User: How does this nanobody sit on its target, a cupin domain-containing protein from Bacteroidota?

Target: MNVFHQLESTPEKEIFGGWFGRMIHGENMTISYFRAKAGSILPRHSHPHEQISTVLEGELELTIGEETRICRLGDVAVIPSNVEHQARALTDVRVMDVFAPVREDYR

Starting nanobody: DVQLVESGGGLVQPGGSLRLSCAASESISRFIFMAWYRQGPGEQRELVAVISNTGYTLYADSVKGRFTISRDNAKNMVYLLMSNLRPEDTAVYYCNRGGLEPWGQGTQVTVSS

Modelled complex:
């Protein structure tokens, strides 16, 4: 297992149309650096992984359960296990997500 | 890799209906998104419909009210019910996990009088 990684040499993976991520997997968690163009929608869904999302660039409309916020640089959201959520990029965005346990489906 | 096999295409008159089927080689319950795309002659592949693991659906504007996506996790099947078909719906239709490799061969739908 390589313990040092360089993001720019990590391949991008499209997880859903318009959402491109670079993933680093540890033993118990995954970190993903996502980008999307303005207007991109990640439809409502859920997963067993707890997720922490923070916006690195732009404006992201994030709906968690029934609560919606526009998130910008410095805003952090916790998405509990199995809670439905969706995202809409209001501008071009960059977002860092942390998942636990590992997102095996991103490997 | 999962294999996805599309079927149910064919020649149909305008106003007609078809049901497309997609058989997956492994359990689709693990896939957050399943989707149908289409590619017409000389065109780029475009998203037609998506269904999430929670049952949420989203449709392209050009097919809203005419097409219905569904998934049957127990049978590892995804469906696209197409009604009131128009000549512009003519395309190769693909089942996919939301834009991810691999892509199947697709199924041809031709709407012609």
């Amino acid at each position: 297992m390589n313990v040092f990684h360089q993001l720019e040499s990590t391949p991008e993976k499209e997880i859903f149309g318009g959402w491109f991520g670079r993933m680093i997997h540890g033993e118990n968690m995954t970190i993903s650096y996502f980008r999307a163009k303005a207007g991109s929608i990640l439809p409502r869904h859920s997963h067993p992984h707890e997720q922490i999302s923070t916006v690195l660039e732009g404006e992201l409309e994030l709906t968690i359960g029934e609560e919606t916020r526009i998130c910008r640089l410095g805003d952090v959201a916790v998405i509990p296990s199995n809670v439905e959520h969706q995202a809409r990029a209001l501008t071009d965005v960059r977002v860092m997500d942390v998942f636990a346990p590992v997102r095996e489906d991103y490997r | 890799d999962v294999q996805l096999v599309e079927s149910g295409g064919g020649l149909v008159q305008p106003g007609g209906s078809l049901r497309l089927s997609c058989a997956a080689s492994e359990s689709i319950s693990r896939f957050i998104f399943m989707a149908w795309y289409r590619q017409g002659p000389g065109e780029q592949r475009e998203l037609v419909a998506v269904i999430s693991n929670t049952g949420y659906t989203l449709y392209a504007d050009s097919v809203k009210g005419r097409f219905t996506i569904s998934r049957d996790n127990a049978k590892n099947m995804v469906y696209l019910l197409m009604s009131n078909l128009r000549p512009e719906d003519t395309a190769v239709y693909y089942c996919n996990r939301g834009g991810l490799e691999p892509w199947g061969q697709g199924t041809q739908v031709t709407v012609s009088s």

Expert: All structures and binding outcomes here are computed predictions, not laboratory measurements. Numbering runs sequentially along each chain, without an antibody scheme.

In the binder's CDR1, Ile32 rests against the target's His45 and His47, and Phe33 against its Phe16, Leu42, Pro43 and His45. In CDR2, Ser52 and Asn53 hydrogen-bond to the target backbone at Arg44 and Ser46, with Thr54 and Tyr56 packing alongside. In CDR3, Gly98 makes a backbone hydrogen bond with target Gly17, and Leu100 touches the target's Glu14 and Ile15.

User: I'm worried Y56A with G98E might wreck binding. Should I be?

Expert: No, it is predicted to enhance it, and this mutant becomes the incumbent. Ala56 keeps contact with target Arg44 but gives up Pro43, which binder Leu58 now reaches. Binder Thr54 gains a hydrogen bond to that arginine's backbone. Glu98 loses the glycine's bond and sits near the target's like-charged Asp105, so the benefit may come from CDR2 settling differently.

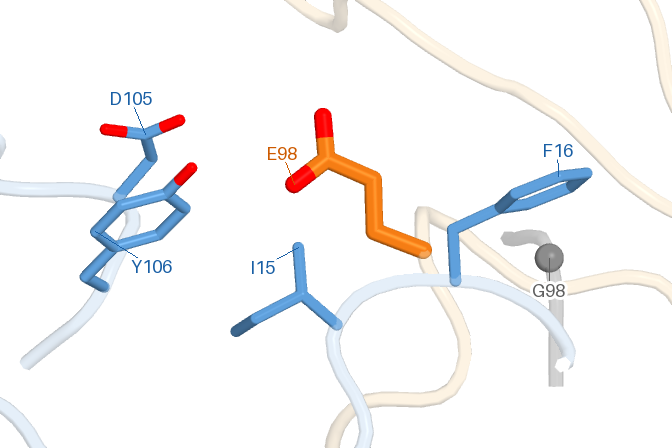
G98E near target Ile15, Phe16, Asp105 and Tyr106, with the old side chain gray, the new one orange and target residues blue. Here and below, any dashes link polar atoms that lie close in one sampled model; the text counts only contacts that most of the models share.

User: Tell me whether I32E with T54S binds better or worse than the incumbent.

Expert: Far worse, by prediction, with no reliable placement on the target. Glu32 puts a charge where isoleucine meets the target's His45 and His47, and Ser54 removes a methyl group beside its His45 and Glu84. Either could matter, as could adding a second acid to a binder already carrying Glu98.

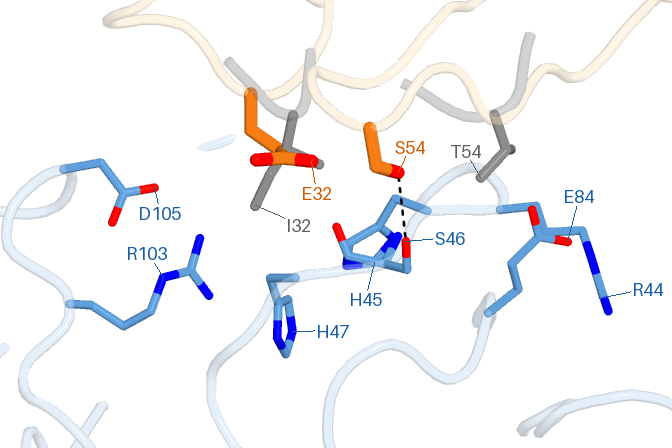
I32E and T54S with target Arg44, His45, His47, Glu84, Arg103 and Asp105.

User: Assume F33I and N53Y are introduced. Is binding predicted to drop?

Expert: Yes, steeply, and the pose becomes uncertain. Isoleucine lacks the flat ring that binder Phe33 lays against the target's Leu42, Pro43 and His45. Tyrosine replaces the small amide bonded to the backbone of target Ser46. Both losses are plausible causes.

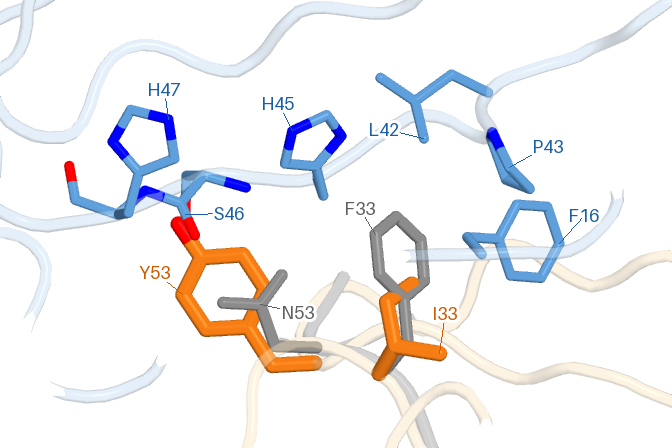
F33I and N53Y laid onto the earlier pose, by target Phe16, Leu42, Pro43, His45 and Ser46.

User: How does a mutant with F33K, S52N and R97N compare with the incumbent in affinity?

Expert: It is predicted to fall far short, without a convincing pose. Lys33 brings charge to a largely nonpolar patch, and Asn52 may be too big to preserve serine's bond to the backbone of target Arg44. Binder Arg97 only grazes target Asp105, making its replacement a less obvious suspect.

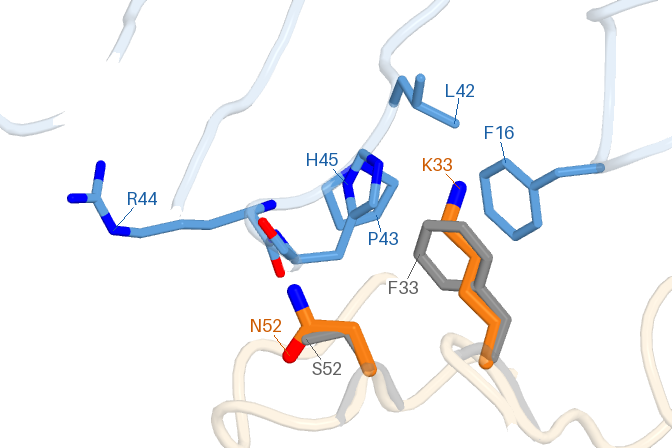
F33K and S52N laid onto the earlier pose, by target Phe16, Leu42, Pro43, Arg44 and His45.

User: Should I worry that T54L with E98I might hurt binding?

Expert: Yes, binding is predicted to worsen. Ile98 removes the like-charge pairing and touches the target's Ile15 and Phe16, which looks helpful. However, Leu54 lies against the target's Arg44, His45 and Glu84 without threonine's hydrogen bond, and binder Leu58 loses target Pro43. The longer side chain may shift CDR2.

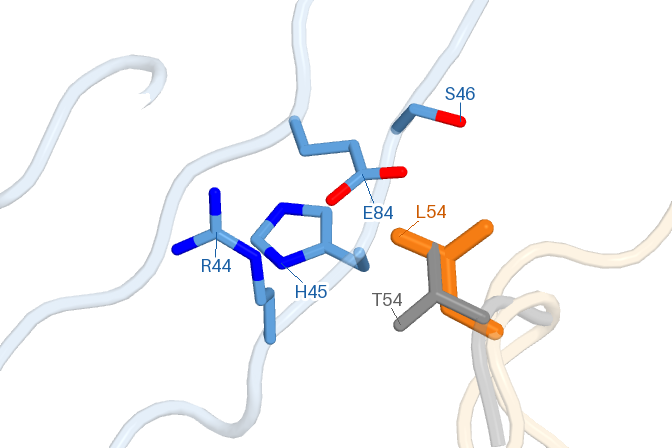
T54L with target Arg44, His45, Ser46 and Glu84.

User: Does L58I with R97H leave binding better or worse?

Expert: Worse, in the prediction. Ile58 meets the same target residues as leucine, Phe16, Ile41 and Pro43, while His97, like arginine, hardly reaches target Asp105. Binder Ser52 slips away from target His45, but the contacts offer little explanation beyond that.

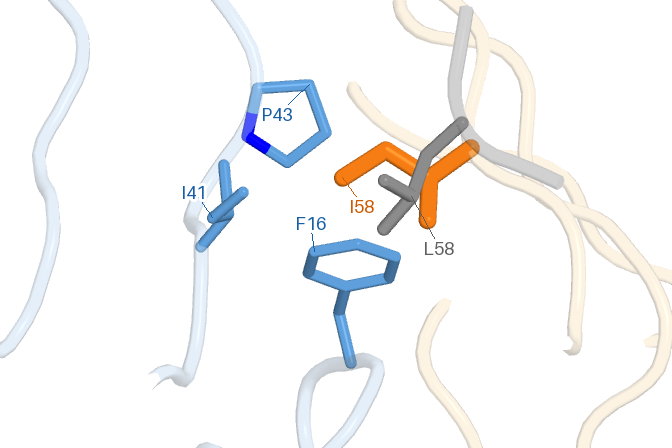
L58I with target Phe16, Ile41 and Pro43.

User: Suppose F33I, N53V and L58G go in together. Is binding expected to drop?

Expert: Yes, it is predicted to drop sharply, and no dependable pose emerges. The binder loses its ring at 33, its hydrogen-bonding amide at 53, and the leucine covering the target's Phe16, Ile41 and Pro43. Their separate costs cannot be told apart.

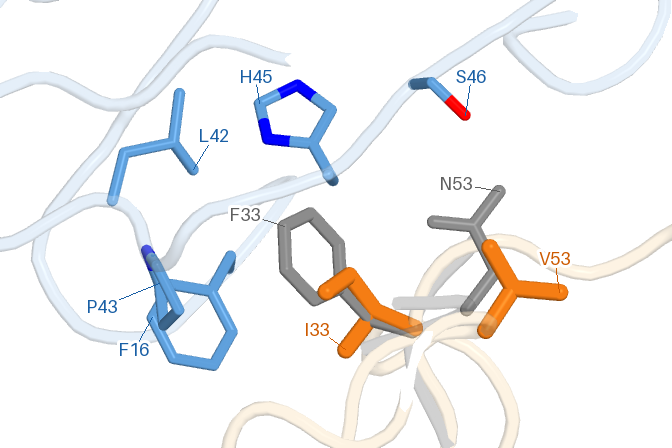
F33I and N53V laid onto the earlier pose, by target Phe16, Leu42, Pro43, His45 and Ser46.

User: I would like to know how I32Y with T54V compares with the incumbent.

Expert: It is predicted to outperform the incumbent and takes its place. Tyr32 leaves target His45 and spreads across its His47, Pro48, His49, Arg103 and Asp105. Val54 keeps threonine's branched shape and packs against target Arg44, so the hydrogen bond there seems dispensable. CDR3 also engages further: Arg97 and Gly99 bond to the target backbone at Asp105 and Ile15, and Leu100 reaches target Lys13.

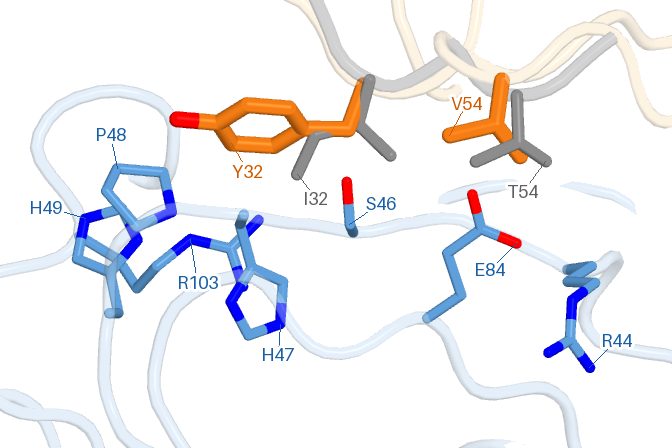
I32Y and T54V with target Arg44, His47, Pro48, His49, Glu84 and Arg103.

User: Could Y32R with N53V wreck binding?

Expert: Yes, predicted binding is far worse, with no trustworthy pose. Arg32 would bring positive charge toward target Arg103 in place of tyrosine's broad contact. Val53 has no side-chain donor for the backbone of target Ser46. Either could be responsible.

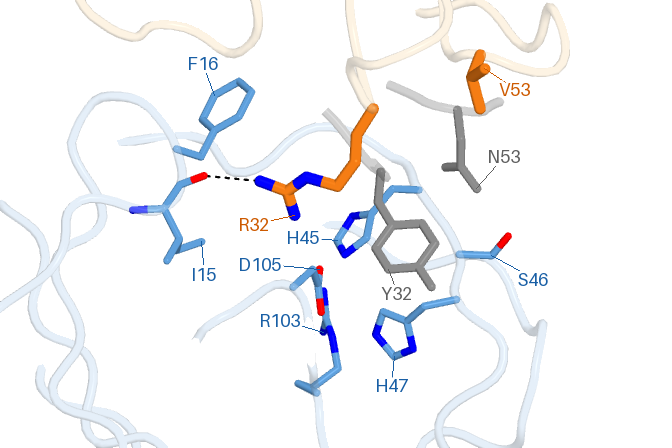
Y32R and N53V with target His45, Ser46, His47, Arg103 and Asp105.

User: Tell me whether Y32N with G99A binds better or worse.

Expert: Worse, as modelled. The short Asn32 reaches only target His45, abandoning the surface tyrosine covers. Ala99 loses glycine's backbone bond to target Ile15, and binder Arg97 loses its bond to target Asp105. The drop probably reflects loosening in both loops.

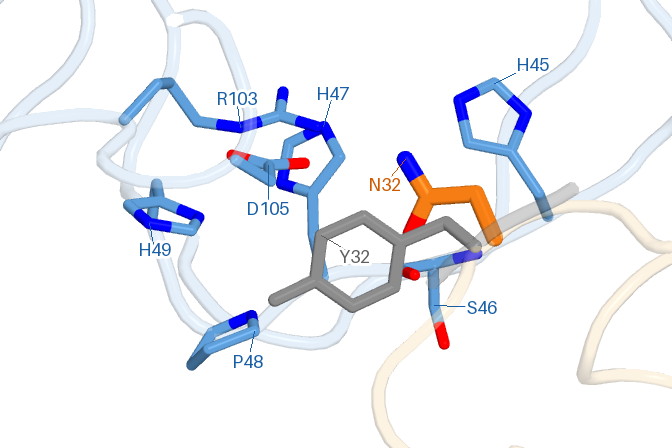
Y32N with target His45, His47, Pro48, His49, Arg103 and Asp105.

User: Assume V54S, G55D and E98G are introduced. Is binding predicted to drop?

Expert: No, it is predicted to stay about level, so the incumbent stands. Ser54 trades contact with target His45 for a hydrogen bond to its Glu84, and Asp55 makes no lasting contact. Gly98 removes the acid near target Asp105 and bonds to the backbone of target Phe16. The binder's Arg97 and Gly99 lose their bonds, so gains and losses may cancel.

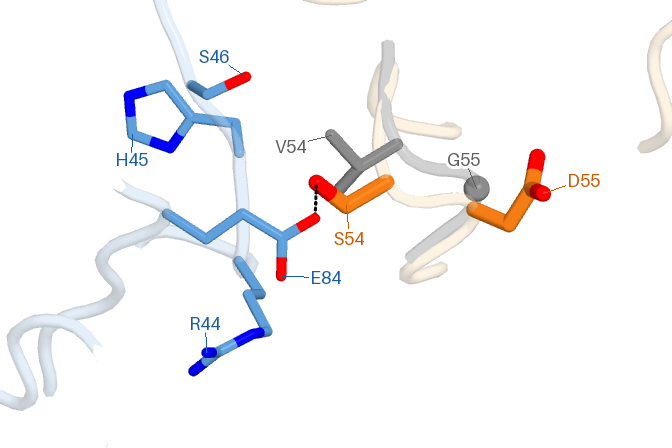
V54S and G55D with target Arg44, His45, Ser46 and Glu84.

User: How does the mutant with F33R, R97P and E98N compare in affinity?

Expert: It falls far below the incumbent in the prediction and finds no clear pose. Arg33 puts charge against the target's nonpolar Phe16, Leu42 and Pro43. Pro97 cannot supply arginine's bond to target Asp105 and may bend CDR3, outweighing any relief from the neutral Asn98.

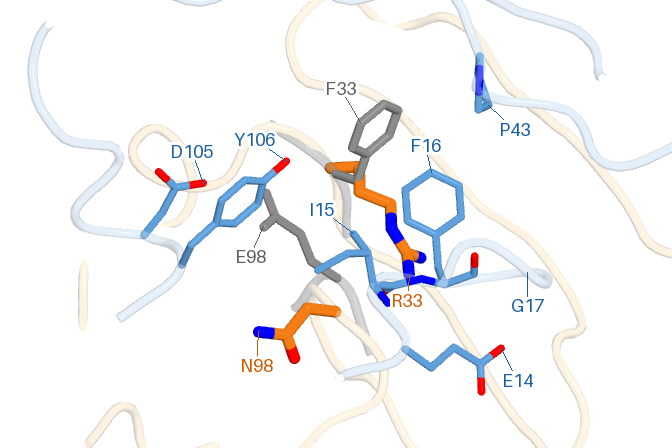
E98N and F33R laid onto the earlier pose, by target Ile15, Phe16, Pro43 and Asp105.

User: I'm worried about Y32P, L58E and E98G together. Should I be?

Expert: Yes, binding is predicted to weaken. Pro32 touches only target His45, and Glu58 holds a charge against the target's nonpolar Ile41 and Pro43. Gly98 again bonds to the backbone of target Phe16, but binder Gly99 loses its bond to target Ile15. Reduced coverage and poorly matched charge are likely costs.

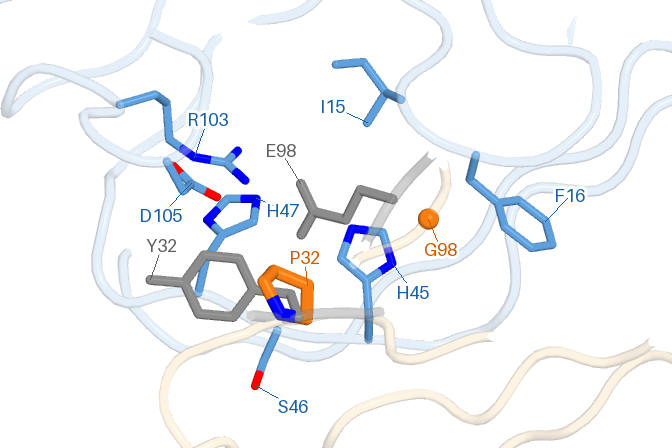
Y32P and E98G with target Ile15, Phe16, His45, His47, Arg103 and Asp105.

User: Is binding better or worse with V54E and E98V?

Expert: Far worse, by prediction, and the binder cannot be placed with confidence. Glu54 would sit beside target Glu84, where repulsion could outweigh attraction to target Arg44. Val98 removes an acid, but its branching may constrain CDR3, so neither change can be singled out.

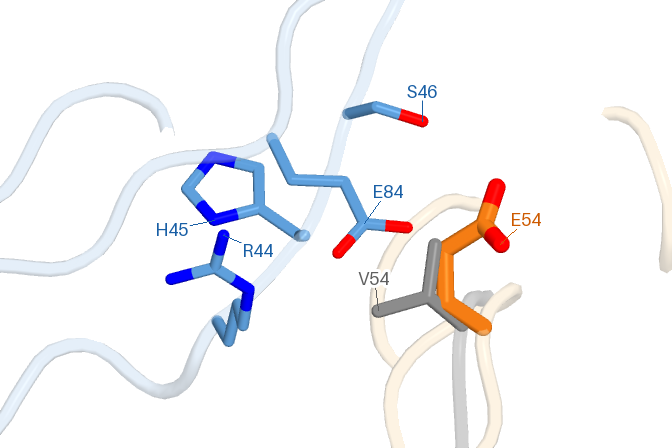
V54E laid onto the earlier pose, by target Arg44, His45, Ser46 and Glu84.

User: With A56Q, G99N and L100W, is binding predicted to drop?

Expert: Yes, by a large margin. Gln56 still touches target Arg44, and Trp100 adds the target's Asp105 and Tyr106 to leucine's contacts. Yet Asn99 loses the backbone bond to target Ile15, and binder Arg97 loses its bond to target Asp105. The bulky ring may displace CDR3, though the contacts do not explain so big a fall.

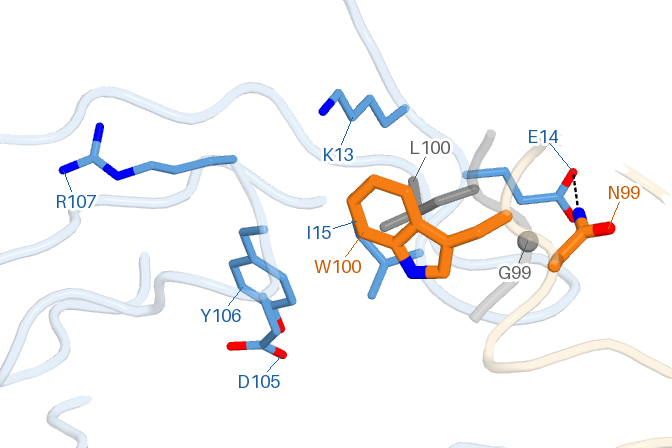
L100W and G99N with target Lys13, Glu14, Ile15, Asp105 and Tyr106.

User: How does F33H with A56M compare with the incumbent?

Expert: It is predicted to fall well short, with no credible pose. His33 keeps a ring, but a smaller, more polar one that probably suits the target's Phe16, Leu42 and Pro43 less well. Met56 adds bulk beside target Arg44 and may contribute.

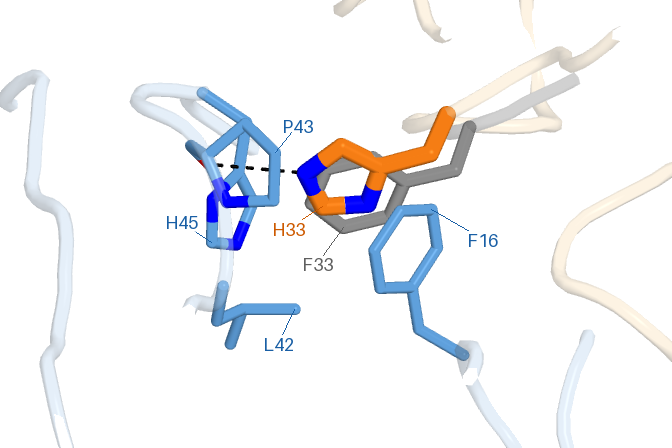
F33H with target Phe16, Leu42, Pro43 and His45.

User: Might Y32E, G55D and E98G wreck binding?

Expert: No, they are predicted to improve it, and this mutant becomes the incumbent. Glu32 covers less than tyrosine, but keeps target His47 and forms a salt bridge with its Arg103, despite lying near its Asp105. Gly98 bonds to the backbone of target Phe16, Asp55 makes no stable contact, and binder Arg97 loses its bond. The I32E mutant that fares poorly carries Glu98 and Ser54, so Glu32 may depend on its company, perhaps needing the other acid near target Asp105 gone.

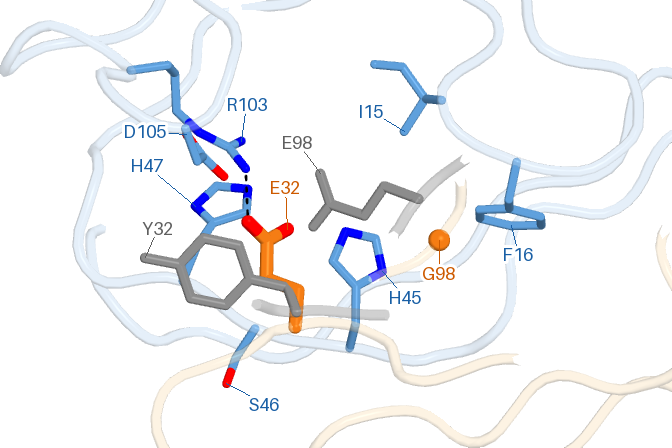
Y32E and E98G with target Ile15, Phe16, His47, Arg103 and Asp105.

User: Tell me whether R97F with G99N binds better or worse.

Expert: Neither; predicted binding is about equal, and the incumbent stays. Phe97 makes no regular contact, where arginine only brushes target Asp105. Asn99 exchanges the bond to target Ile15 for one to the backbone of target Glu14. Binder Gly98 loses its bond, while Val50 and Val54 regain some packing, which may compensate.

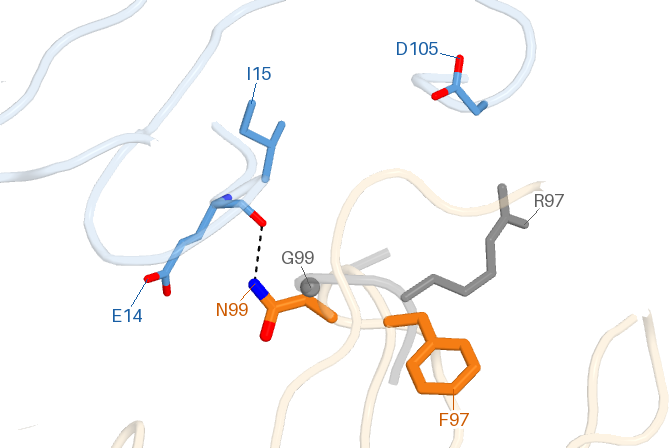
G99N and R97F with target Glu14, Ile15 and Asp105.

User: Which design is best overall, and what does this target want?

Expert: The best carries I32E, T54V, G55D and Y56A, with Gly98 restored. It is predicted to bind far better than the start, in a confident pose.

Final nanobody: DVQLVESGGGLVQPGGSLRLSCAASESISRFEFMAWYRQGPGEQRELVAVISNVDATLYADSVKGRFTISRDNAKNMVYLLMSNLRPEDTAVYYCNRGGLEPWGQGTQVTVSS

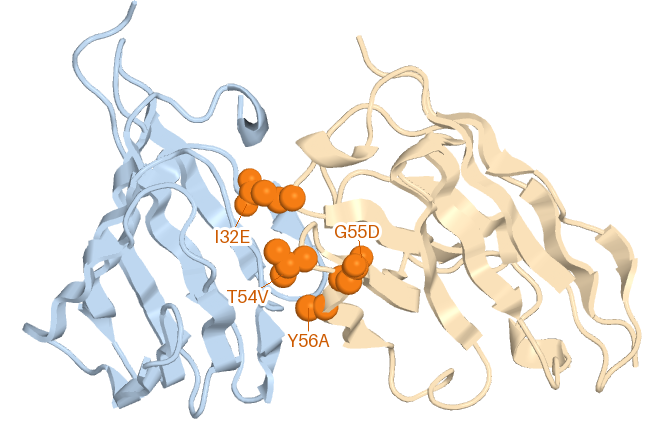
The whole final complex, with the target pale blue, the binder pale orange and side chains that differ from the start as orange spheres.

The predictions favor Phe33 against the target's Phe16, Leu42, Pro43 and His45, with Ser52 and Asn53 bonding to its backbone at Arg44 and Ser46. Every mutant replacing one of these three loses its pose, though always alongside other changes.

At binder position 32 they favor reaching target Arg103, with tyrosine or, alongside Gly98, glutamate. Position 54 suits a compact residue such as valine, with alanine at 56 and leucine at 58 over the target's Ile41 and Pro43. In CDR3, Gly98 and Gly99 pair with the backbone of the target's Phe16 and Ile15, next to Leu100. Positions 97 and 99 allow some variation, and Asp55 has no evident role.

Since no change is tested alone, the cautions are inferences. The predictions argue against charged or polar residues at 33, arginine, asparagine or proline at 32, a long or acidic side chain at 54, tryptophan at 100, and acids at both 32 and 98 near target Asp105.